Designing a nanobody against ribosomal protein S30P

How do you cover a patch that mixes hydrophobic side chains with charges of both signs? Burying nonpolar surface generally helps, but any polar group stripped of water along the way needs a new partner. That was the problem at this largely helix-and-loop site on SSU ribosomal protein S30P, or sigma 54 modulation protein, from Gammaproteobacteria. All structures and binding outcomes here were predicted from modeled complexes, and none was measured.

Target sequence, possibly one domain of the protein: MIIDITSKSIDITPTIRERIENRFAKLEKPQIPLIKPQVIITREKQDYKVEAKIGVPNGQLFASEQHEDLYAAINGLGHKLERQLRRHHTKPITERVDSSLDVNQSASSNL

Starting nanobody (VHH): QVQLQESGGGLVQPGGSLRLSCAASGFTFSDYSMRWYRQAPGEEREFVAFILHDGSDTNYADSVKGRFTISRDNGKNTLYLQMNSLKPEDTAVYFCVAIDEEGDKSWGQGTQVTVSS

The two are predicted to dock like this:
């Protein structure tokens, strides 16, 4: 999985990148692809804030975690994303909207 | 078991230097971020310095910034604190602290630093 990891406040070292990649690998499911995952790390005083944005079919996920320890923040971020992925099995409302639009367009075209 | 043993404390004159060491065992040292705390008599423990697991980021309390340097050697499982330009107000017991990825802290027993003429 290719993850776009950035920070203005710390260097993203190979070991930090590896820890994030390993944590995000636990999120992968065959039926739910993760699209262009992005992670931003910011050091705020003595805390680390980690933020993630991940595309999924018919949506995207957002999570943020803050902790004095970077690895604890990454771990907590992963837990939040796992919870959101478990809820991502509801059929999208767009399926109903698309059917409604098709009926409207068909009526217009028949004239 | 996480085991942390500080050393290198002692008596030093104002303006002098000391190097504290913390030998770590019973865990994978390179998986832990590390901190130094200190406690003067009659006071609460205060943060001194922080270093990431790979040494790539550090942070300091304002009172020691520019005088103290935290470092680590993951090959020797050892944390260091280089203390320069020591002042009487740096007198305290200094503690080595390891933080795991669950955010749990493990503390050493401490080493005494006394700055006096």
């Amino acid at each position: 999985m290719i993850i776009d990891i950035t920070s203005k406040s710390i260097d993203i070292t190979p070991t930090i990148r590896e820890r994030i990649e390993n944590r995000f690998a636990k999120l992968e499911k065959p039926q739910i692809p993760l699209i262009k995952p992005q992670v931003i790390i910011t050091r705020e005083k003595q805390d680390y804030k980690v933020e993630a944005k991940i595309g999924v079919p018919n949506g995207q996920l957002f999570a943020s975690e803050q902790h004095e320890d970077l690895y604890a923040a990454i771990n907590g971020l992963g837990h939040k994303l796992e919870r959101q992925l478990r809820r991502h099995h509801t059929k999208p409302i767009t399926e109903r909207v698309d059917s409604s639009l098709d009926v409207n367009q068909s009526a217009s075209s028949n004239l | 078991q996480v085991q942390l043993q500080e050393s290198g404390g002692g008596l030093v004159q104002p303006g002098g230097s000391l190097r504290l060491s913390c030998a770590a065992s019973g865990f994978t040292f390179s998986d832990y971020s590390m901190r130094w705390y200190r406690q003067a008599p009659g006071e609460e423990r205060e943060f001194v310095a922080f270093i990431l697991h790979d040494g790539s980021d550090t942070n300091y309390a304002d009172s020691v910034k520019g005088r103290f340097t935290i470092s680590r050697d993951n090959g020797k499982n050892t944390l260091y604190l280089q203390m320069n330009s020591l002042k009487p107000e740096d007198t305290a017991v200094y503690f080595c602290v390891a933080i795991d990825e669950e955010g749990d802290k493990s503390w050493g027993q401490g080493t005494q630093v006394t700055v006096s003429s």

Numbering is sequential along each chain and follows no antibody scheme. In the starting model, the binder's CDR2 lay against target Tyr48, Leu70 and Tyr71, with polar links to Thr13, Thr15 and Arg43. CDR1 and CDR3 both reached target Arg19 and the acidic pair Glu68 and Asp69. Every swap was made in the binder, and each mutant was built on and compared with the baseline, meaning the best design up to that point.

1. His53→Gly + Gly55→Ala + Ile99→Leu was computed to be favorable. In CDR2, His53 had packed against target Tyr71 and hydrogen bonded to it and Thr15, whereas Gly53 bonded to Tyr71 through its backbone. Position 55 made no steady contact before or after, and Leu99 in CDR3 rested on target Asp69 as isoleucine had. Binder Asp31, Ser33 and Phe50 gained contacts with target Arg19, Tyr71 and Asp69, respectively, while binder Asp54 lost its bond to Thr15. This mutant alone could not apportion credit, and all three swaps entered the baseline.

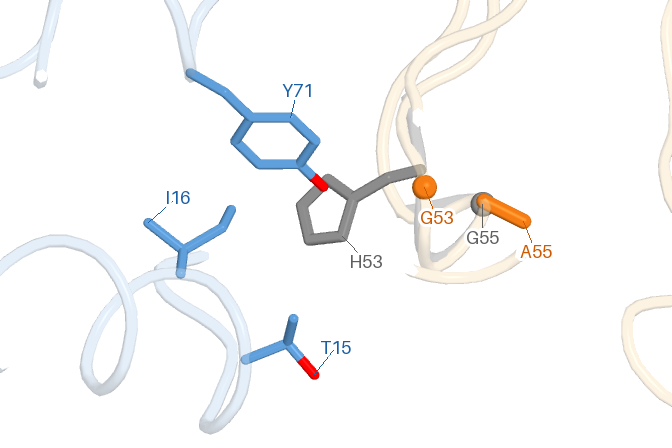
His53→Gly and Gly55→Ala near target Thr15, Ile16 and Tyr71, with old side chains gray, new ones orange and target residues blue. Each close-up shows one of several predicted models, with close polar atoms joined by dashes; the text follows the consensus of the predictions, so the two can differ.

2. Gly103→Met weakened predicted binding. This CDR3 glycine had only grazed target His67 and Ala72. Methionine packed against both, but binder Ser33 lost its packing on target Tyr71, so filling this space may have disturbed the fit elsewhere. The glycine stayed.

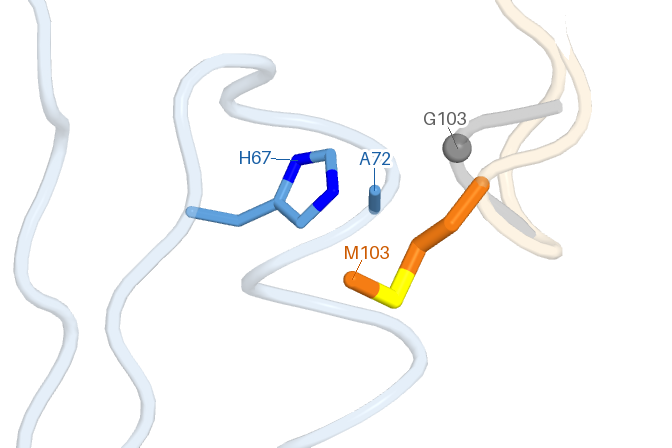
Gly103→Met beside target His67 and Ala72.

3. Ser56→Asp was disfavored by the calculation. The CDR2 serine had brushed target Thr13 and Ile16, while aspartate packed against both and hydrogen bonded to Thr13. Binder Asp54 switched its bond from Thr13 to Thr15, and binder Phe50 came off target Asp69. Two nearby carboxylates may have competed for one hydroxyl, and the swap was dropped.

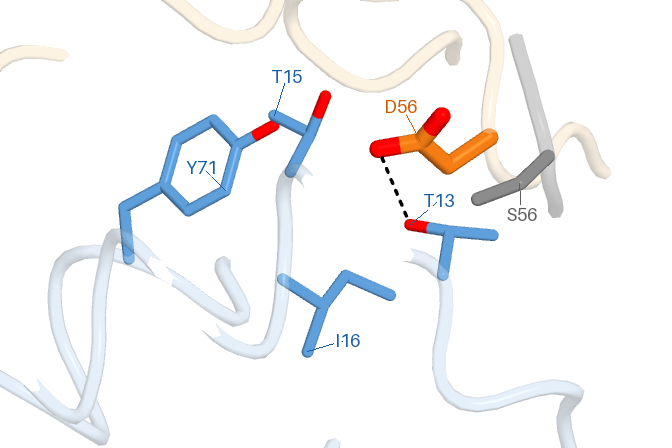
Ser56→Asp with target Thr13, Thr15, Ile16 and Tyr71.

4. With Leu52→Pro + Ser56→Asn + Asp100→Glu, computed binding went down sharply. Leu52 in CDR2 had sat against target Tyr48 and Leu70, while Ser56 and CDR3's Asp100 made only glancing contact. The mutant could not be placed reliably, so its contacts were unknown. Proline might have distorted CDR2, but no single swap could be blamed, and none was kept.

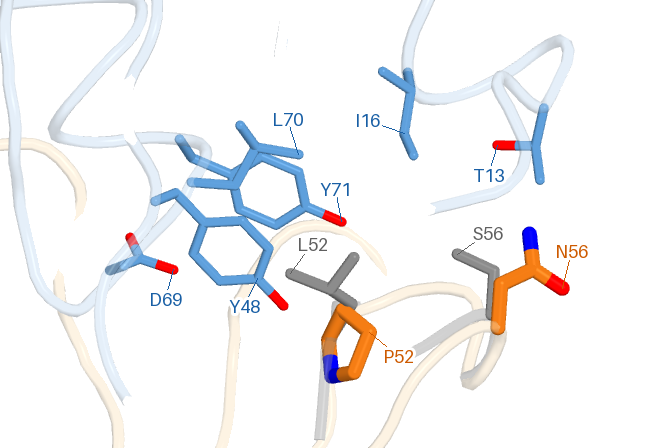
Leu52→Pro and Ser56→Asn overlaid on the baseline pose, near target Thr13, Ile16, Tyr48 and Leu70.

5. Gly53→His, a return to the starting residue, made predicted binding much weaker. The ring packed against target Thr15 and Tyr71 and hydrogen bonded to Tyr71, replacing glycine's backbone bond. Binder Ser33 and Phe50 lost the packing they had gained in mutant 1. This isolated Gly53 as important alongside Ala55 and Leu99, probably because it let the loop settle closer, and it was retained.

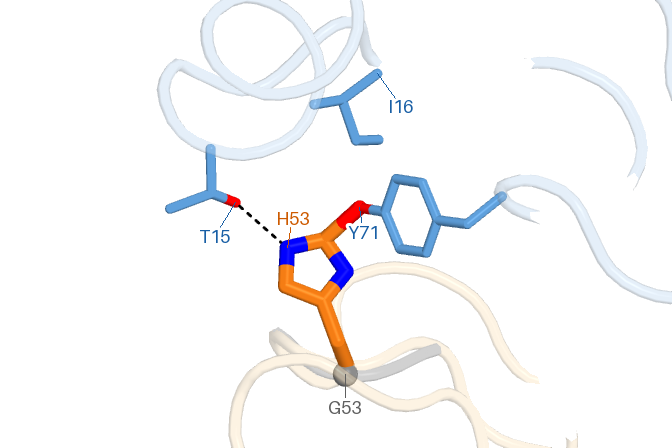
Gly53→His beside target Thr15, Ile16 and Tyr71.

6. Leu52→Met was strongly disfavored by the calculation. No dependable complex emerged to show what replaced leucine's packing on target Tyr48 and Leu70. Methionine is similarly nonpolar but unbranched and more flexible, which suggested that hydrophobicity alone was insufficient here.

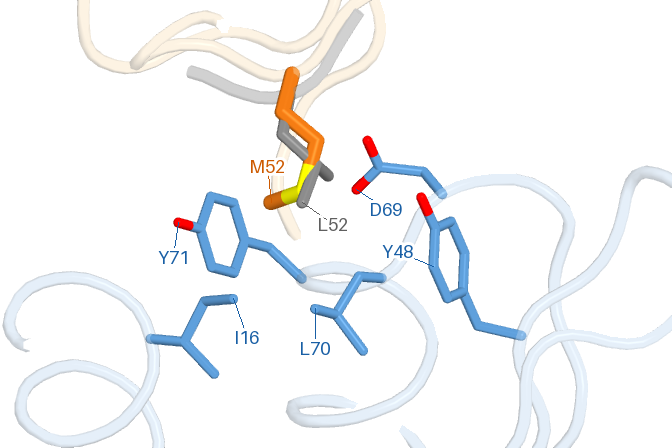
Leu52→Met among target Ile16, Tyr48, Leu70 and Tyr71.

7. Leu52→Arg also sent computed binding far down. The binding arrangement was again uncertain, but a long, charged side chain would plausibly be costly to bury against target Tyr48 and Leu70. The baseline kept its leucine.

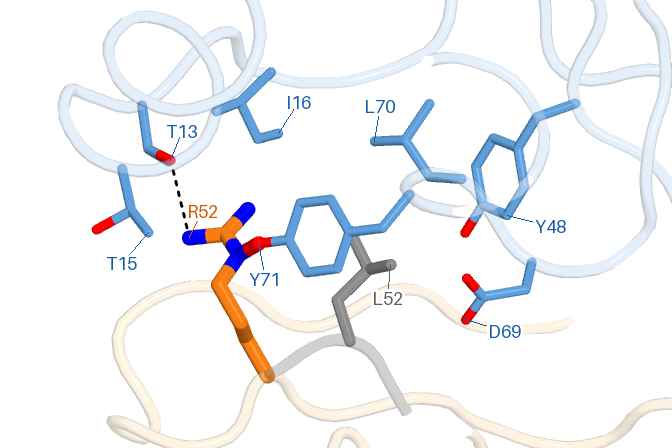
Leu52→Arg with target Ile16, Tyr48, Asp69, Leu70 and Tyr71.

8. Ser33→His was computed to be highly unfavorable. The CDR1 serine had hydrogen bonded to target Asp69 and nestled against Tyr71. A small hydroxyl suits a close approach to a carboxylate, and a ring may not have fitted, though there was no trustworthy model to confirm this. Serine stayed.

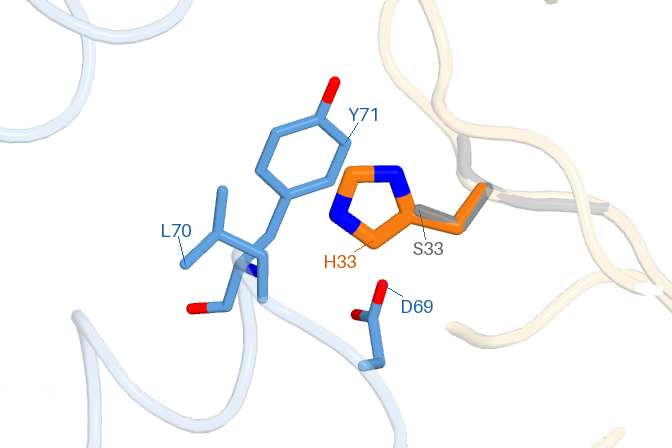
Ser33→His overlaid on the baseline pose, beside target Asp69, Leu70 and Tyr71.

9. With Glu101→Val, predicted binding was stronger. This CDR3 glutamate had formed a salt bridge with target Arg19 in the starting design, but in the baseline it only packed against target Asn75 and bonded to it through the backbone. Valine kept both contacts, while binder Leu52 lost its packing on target Tyr48. The contacts did not explain the gain, though shedding an unpaired charge may have made burial cheaper. Val101 joined the baseline.

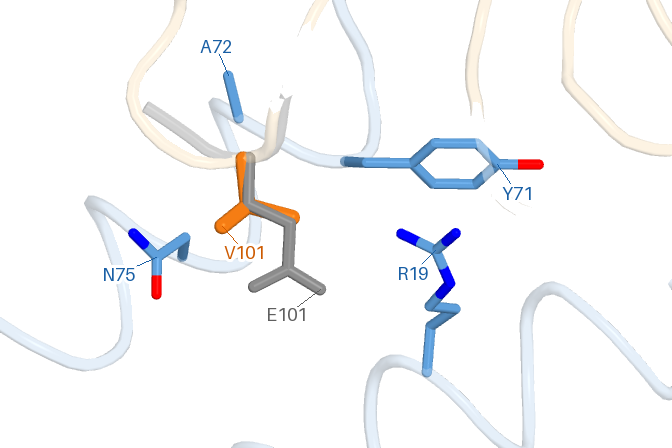
Glu101→Val near target Arg19, Tyr71, Ala72 and Asn75.

10. Gly103→Pro lowered computed binding steeply. Glycine had lain lightly against target His67 and Ala72, and the proline mutant had no well-defined placement. Since methionine had also been disfavored, CDR3 probably needed glycine's small size or backbone freedom here, and the baseline was unchanged.

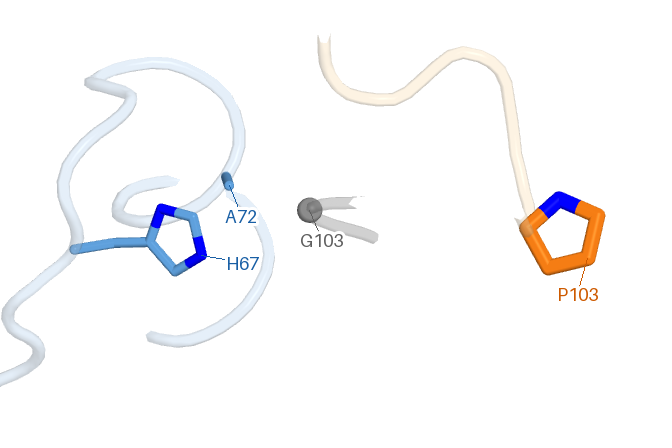
Gly103→Pro overlaid on the baseline pose, next to target His67 and Ala72.

11. Phe50→Val was computed to be unfavorable. The CDR2 ring had spanned target Tyr48 and Asp69, whereas valine made no steady contact, presumably being too short. Binder Leu52 regained Tyr48 and binder Arg35 bonded to the backbone of target Glu68, but these apparently did not compensate. Phe50 remained.

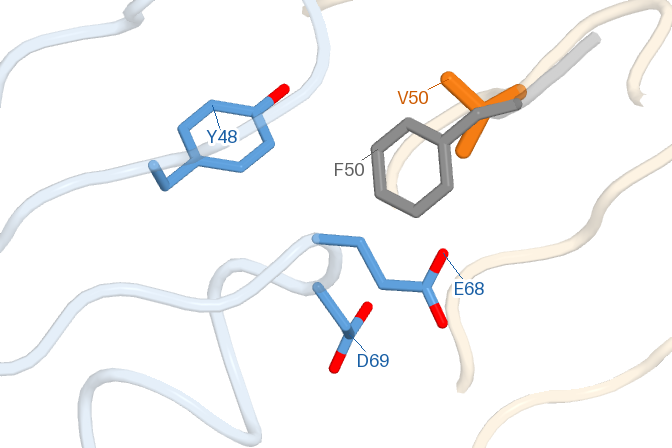
Phe50→Val with target Tyr48, Glu68 and Asp69.

12. For Asp54→Tyr, predicted binding was far weaker. Aspartate in CDR2 had hydrogen bonded to target Thr13 and packed against Thr15, a good setting for a compact acceptor. The mutant gave no reliable complex, so crowding by the ring was only a possible cause. The swap was discarded.

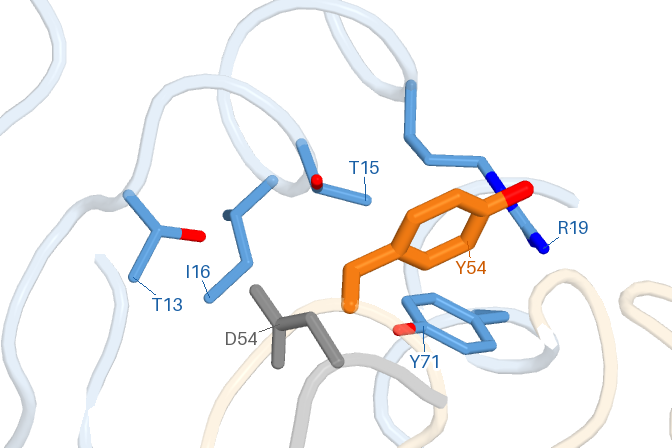
Asp54→Tyr overlaid on the baseline pose, near target Thr13, Thr15, Arg19 and Tyr71.

13. Asp31→Arg + Leu52→Tyr + Asp57→Glu was heavily disfavored by the calculation. In the baseline, the backbone of CDR1's Asp31 bonded to target Arg19, Leu52 packed against target Leu70, and CDR2's Asp57 made a salt bridge with target Arg43 and a hydrogen bond to Tyr48. The new contacts could not be established. Charge repulsion at 31, bulk at 52 and extra length at 57 were all candidates, and none of the swaps went forward.

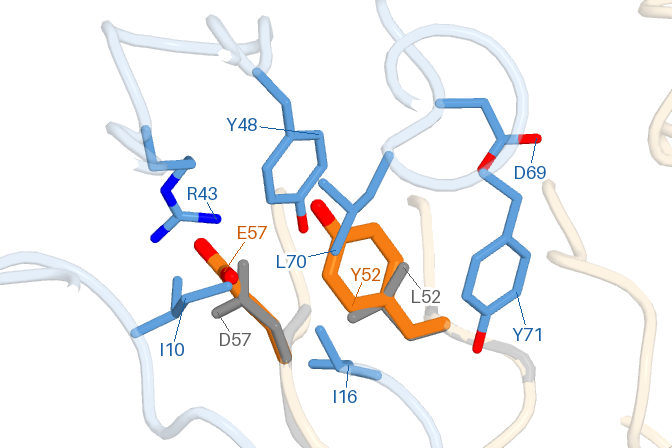
Leu52→Tyr and Asp57→Glu overlaid on the baseline pose, with target Ile10, Arg43, Tyr48 and Leu70.

14. Leu52→Ile made computed binding go down by a large margin. Isoleucine contacted target Ile16 in place of Leu70, while binder Arg35 and Asn59 added contacts with target Glu68 and Arg43, respectively. The two isomers differ only in where they branch, so, together with the methionine and arginine results, this pointed to a need for leucine's particular shape. Leu52 was kept.

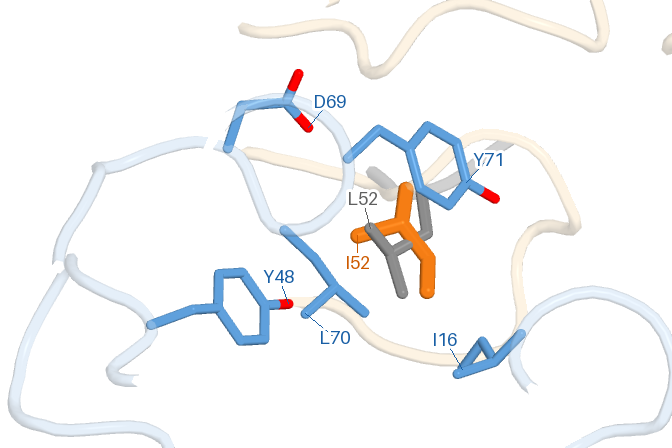
Leu52→Ile among target Ile16, Tyr48, Leu70 and Tyr71.

15. Ser33→Leu left predicted binding much weaker. Leucine cannot make serine's hydrogen bond to target Asp69, and the mutant found no convincing position on the target. With both a polar and a nonpolar larger residue rejected, the likely requirement was small size, the hydroxyl or both.

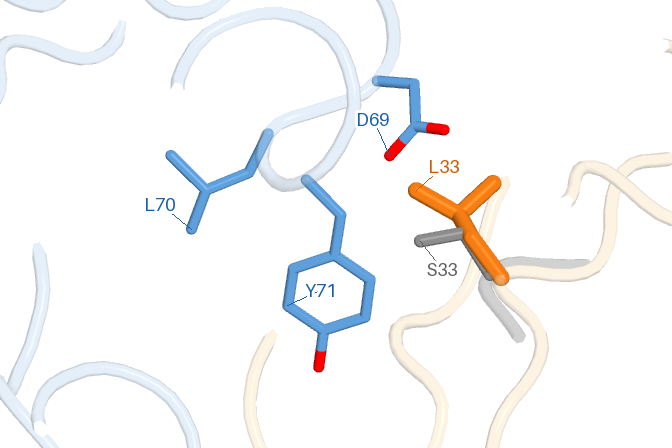
Ser33→Leu overlaid on the baseline pose, beside target Asp69, Leu70 and Tyr71.

16. Arg35→Gly was computed to be very unfavorable. The CDR1 arginine had lain against target Glu68 and formed a salt bridge with it. The mutant complex was too uncertain to interpret, but glycine offers neither the charge nor the packing surface, and either loss could have mattered. It was not carried forward.

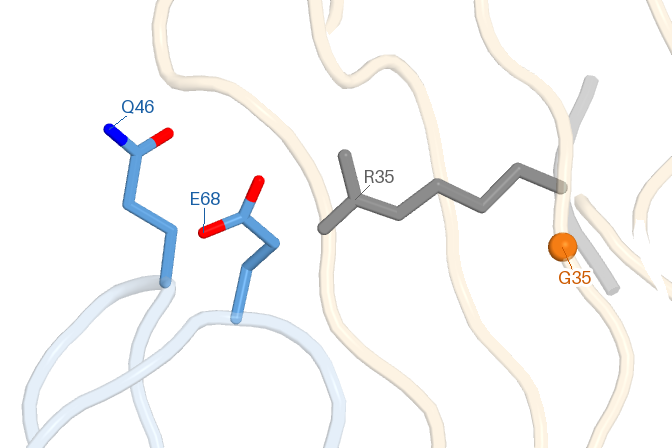
Arg35→Gly near target Gln46 and Glu68.

17. After Asp100→Tyr, computed binding fell a long way. The aspartate had only skimmed target Asp69 and Ala72, and the mutant could not be positioned with confidence, so contacts offered no explanation. Asp100, which stayed, may have helped shape CDR3.

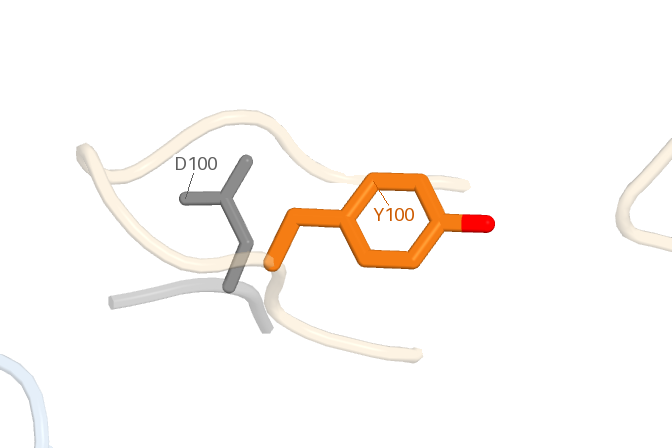
Asp100→Tyr, with no target residue close enough to be drawn.

18. Asp31→Glu + Tyr32→Leu + Gly53→Ser was disfavored by the calculation. Glu31 preserved the backbone bond to target Arg19, while Leu32 in CDR1 gave up tyrosine's faint contact with target Arg19 and Tyr71. Ser53 packed and hydrogen bonded with Tyr71 in place of glycine's backbone bond, and binder Leu52 also reached that ring. The change at 53 echoed mutant 5, but its effect could not be separated from the others. All three were dropped.

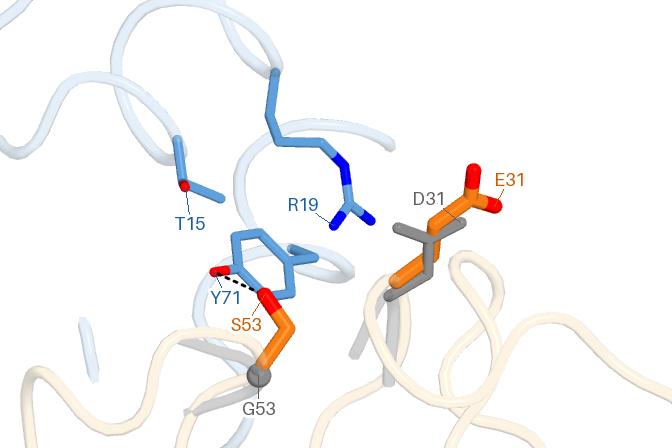
Gly53→Ser and Asp31→Glu with target Thr15, Arg19 and Tyr71.

19. With Arg35→Lys, computed binding went up. Lysine kept arginine's packing and salt bridge with target Glu68. The new contacts were at target Tyr71, which gained packing from binder Leu52 and a backbone hydrogen bond from binder Asp54. A slimmer cation may have let CDR2 seat better while preserving the charge pair that glycine had removed. Lys35 entered the baseline.

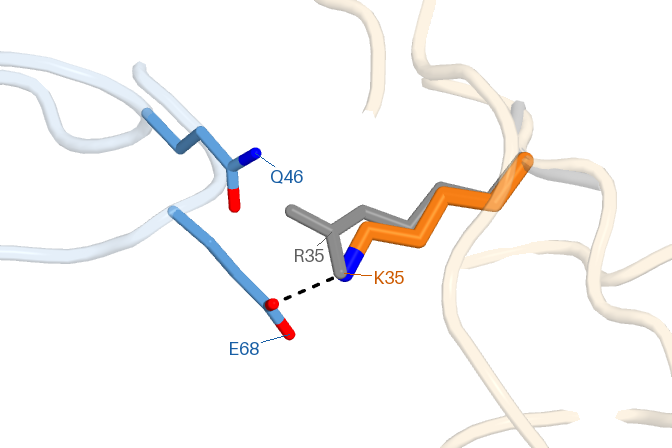
Arg35→Lys near target Gln46 and Glu68.

The best design overall was mutant 19, carrying Arg35→Lys + His53→Gly + Gly55→Ala + Ile99→Leu + Glu101→Val. Its predicted binding was far stronger than that of the starting nanobody, and its interface was modeled with confidence.

Final sequence: QVQLQESGGGLVQPGGSLRLSCAASGFTFSDYSMKWYRQAPGEEREFVAFILGDASDTNYADSVKGRFTISRDNGKNTLYLQMNSLKPEDTAVYFCVALDVEGDKSWGQGTQVTVSS

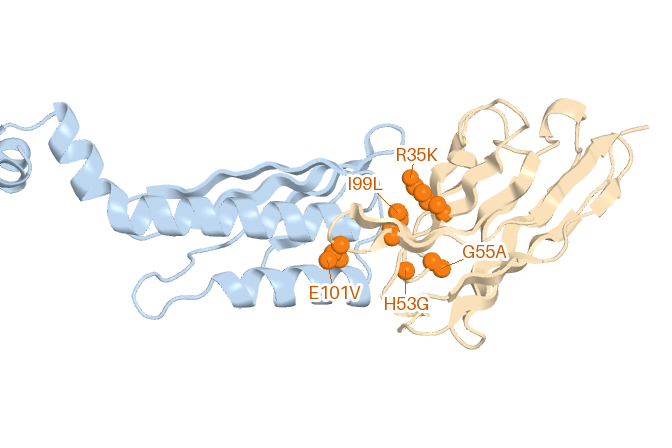
The whole final complex, with the target pale blue, the binder pale orange and side chains that differ from the start as orange spheres.

For this target, the predictions favor a closely fitted CDR2. That means a large nonpolar side chain like Phe50 against target Tyr48 and Asp69, leucine at 52 against target Ile16, Leu70 and Tyr71, and glycine at 53 with its backbone bonded to Tyr71. A compact acceptor, Asp54, serves target Thr13.

Around that core, they favor a small hydroxyl at binder 33 for target Asp69 and a cation at 35 for target Glu68, with lysine ahead of arginine. At binder 101, beside target Tyr71 and Asn75, nonpolar valine is preferred to glutamate. The final model also pairs binder Asp57 with target Arg43 and binder Lys105 with target Glu68, although neither pair was tested alone.

The predictions argue against replacing binder Leu52 even conservatively, adding bulk at 33, 53, 54, 100 or 103, or placing another acid at 56. Extra contacts were a poor guide, since several mutants gained them while computed binding went down.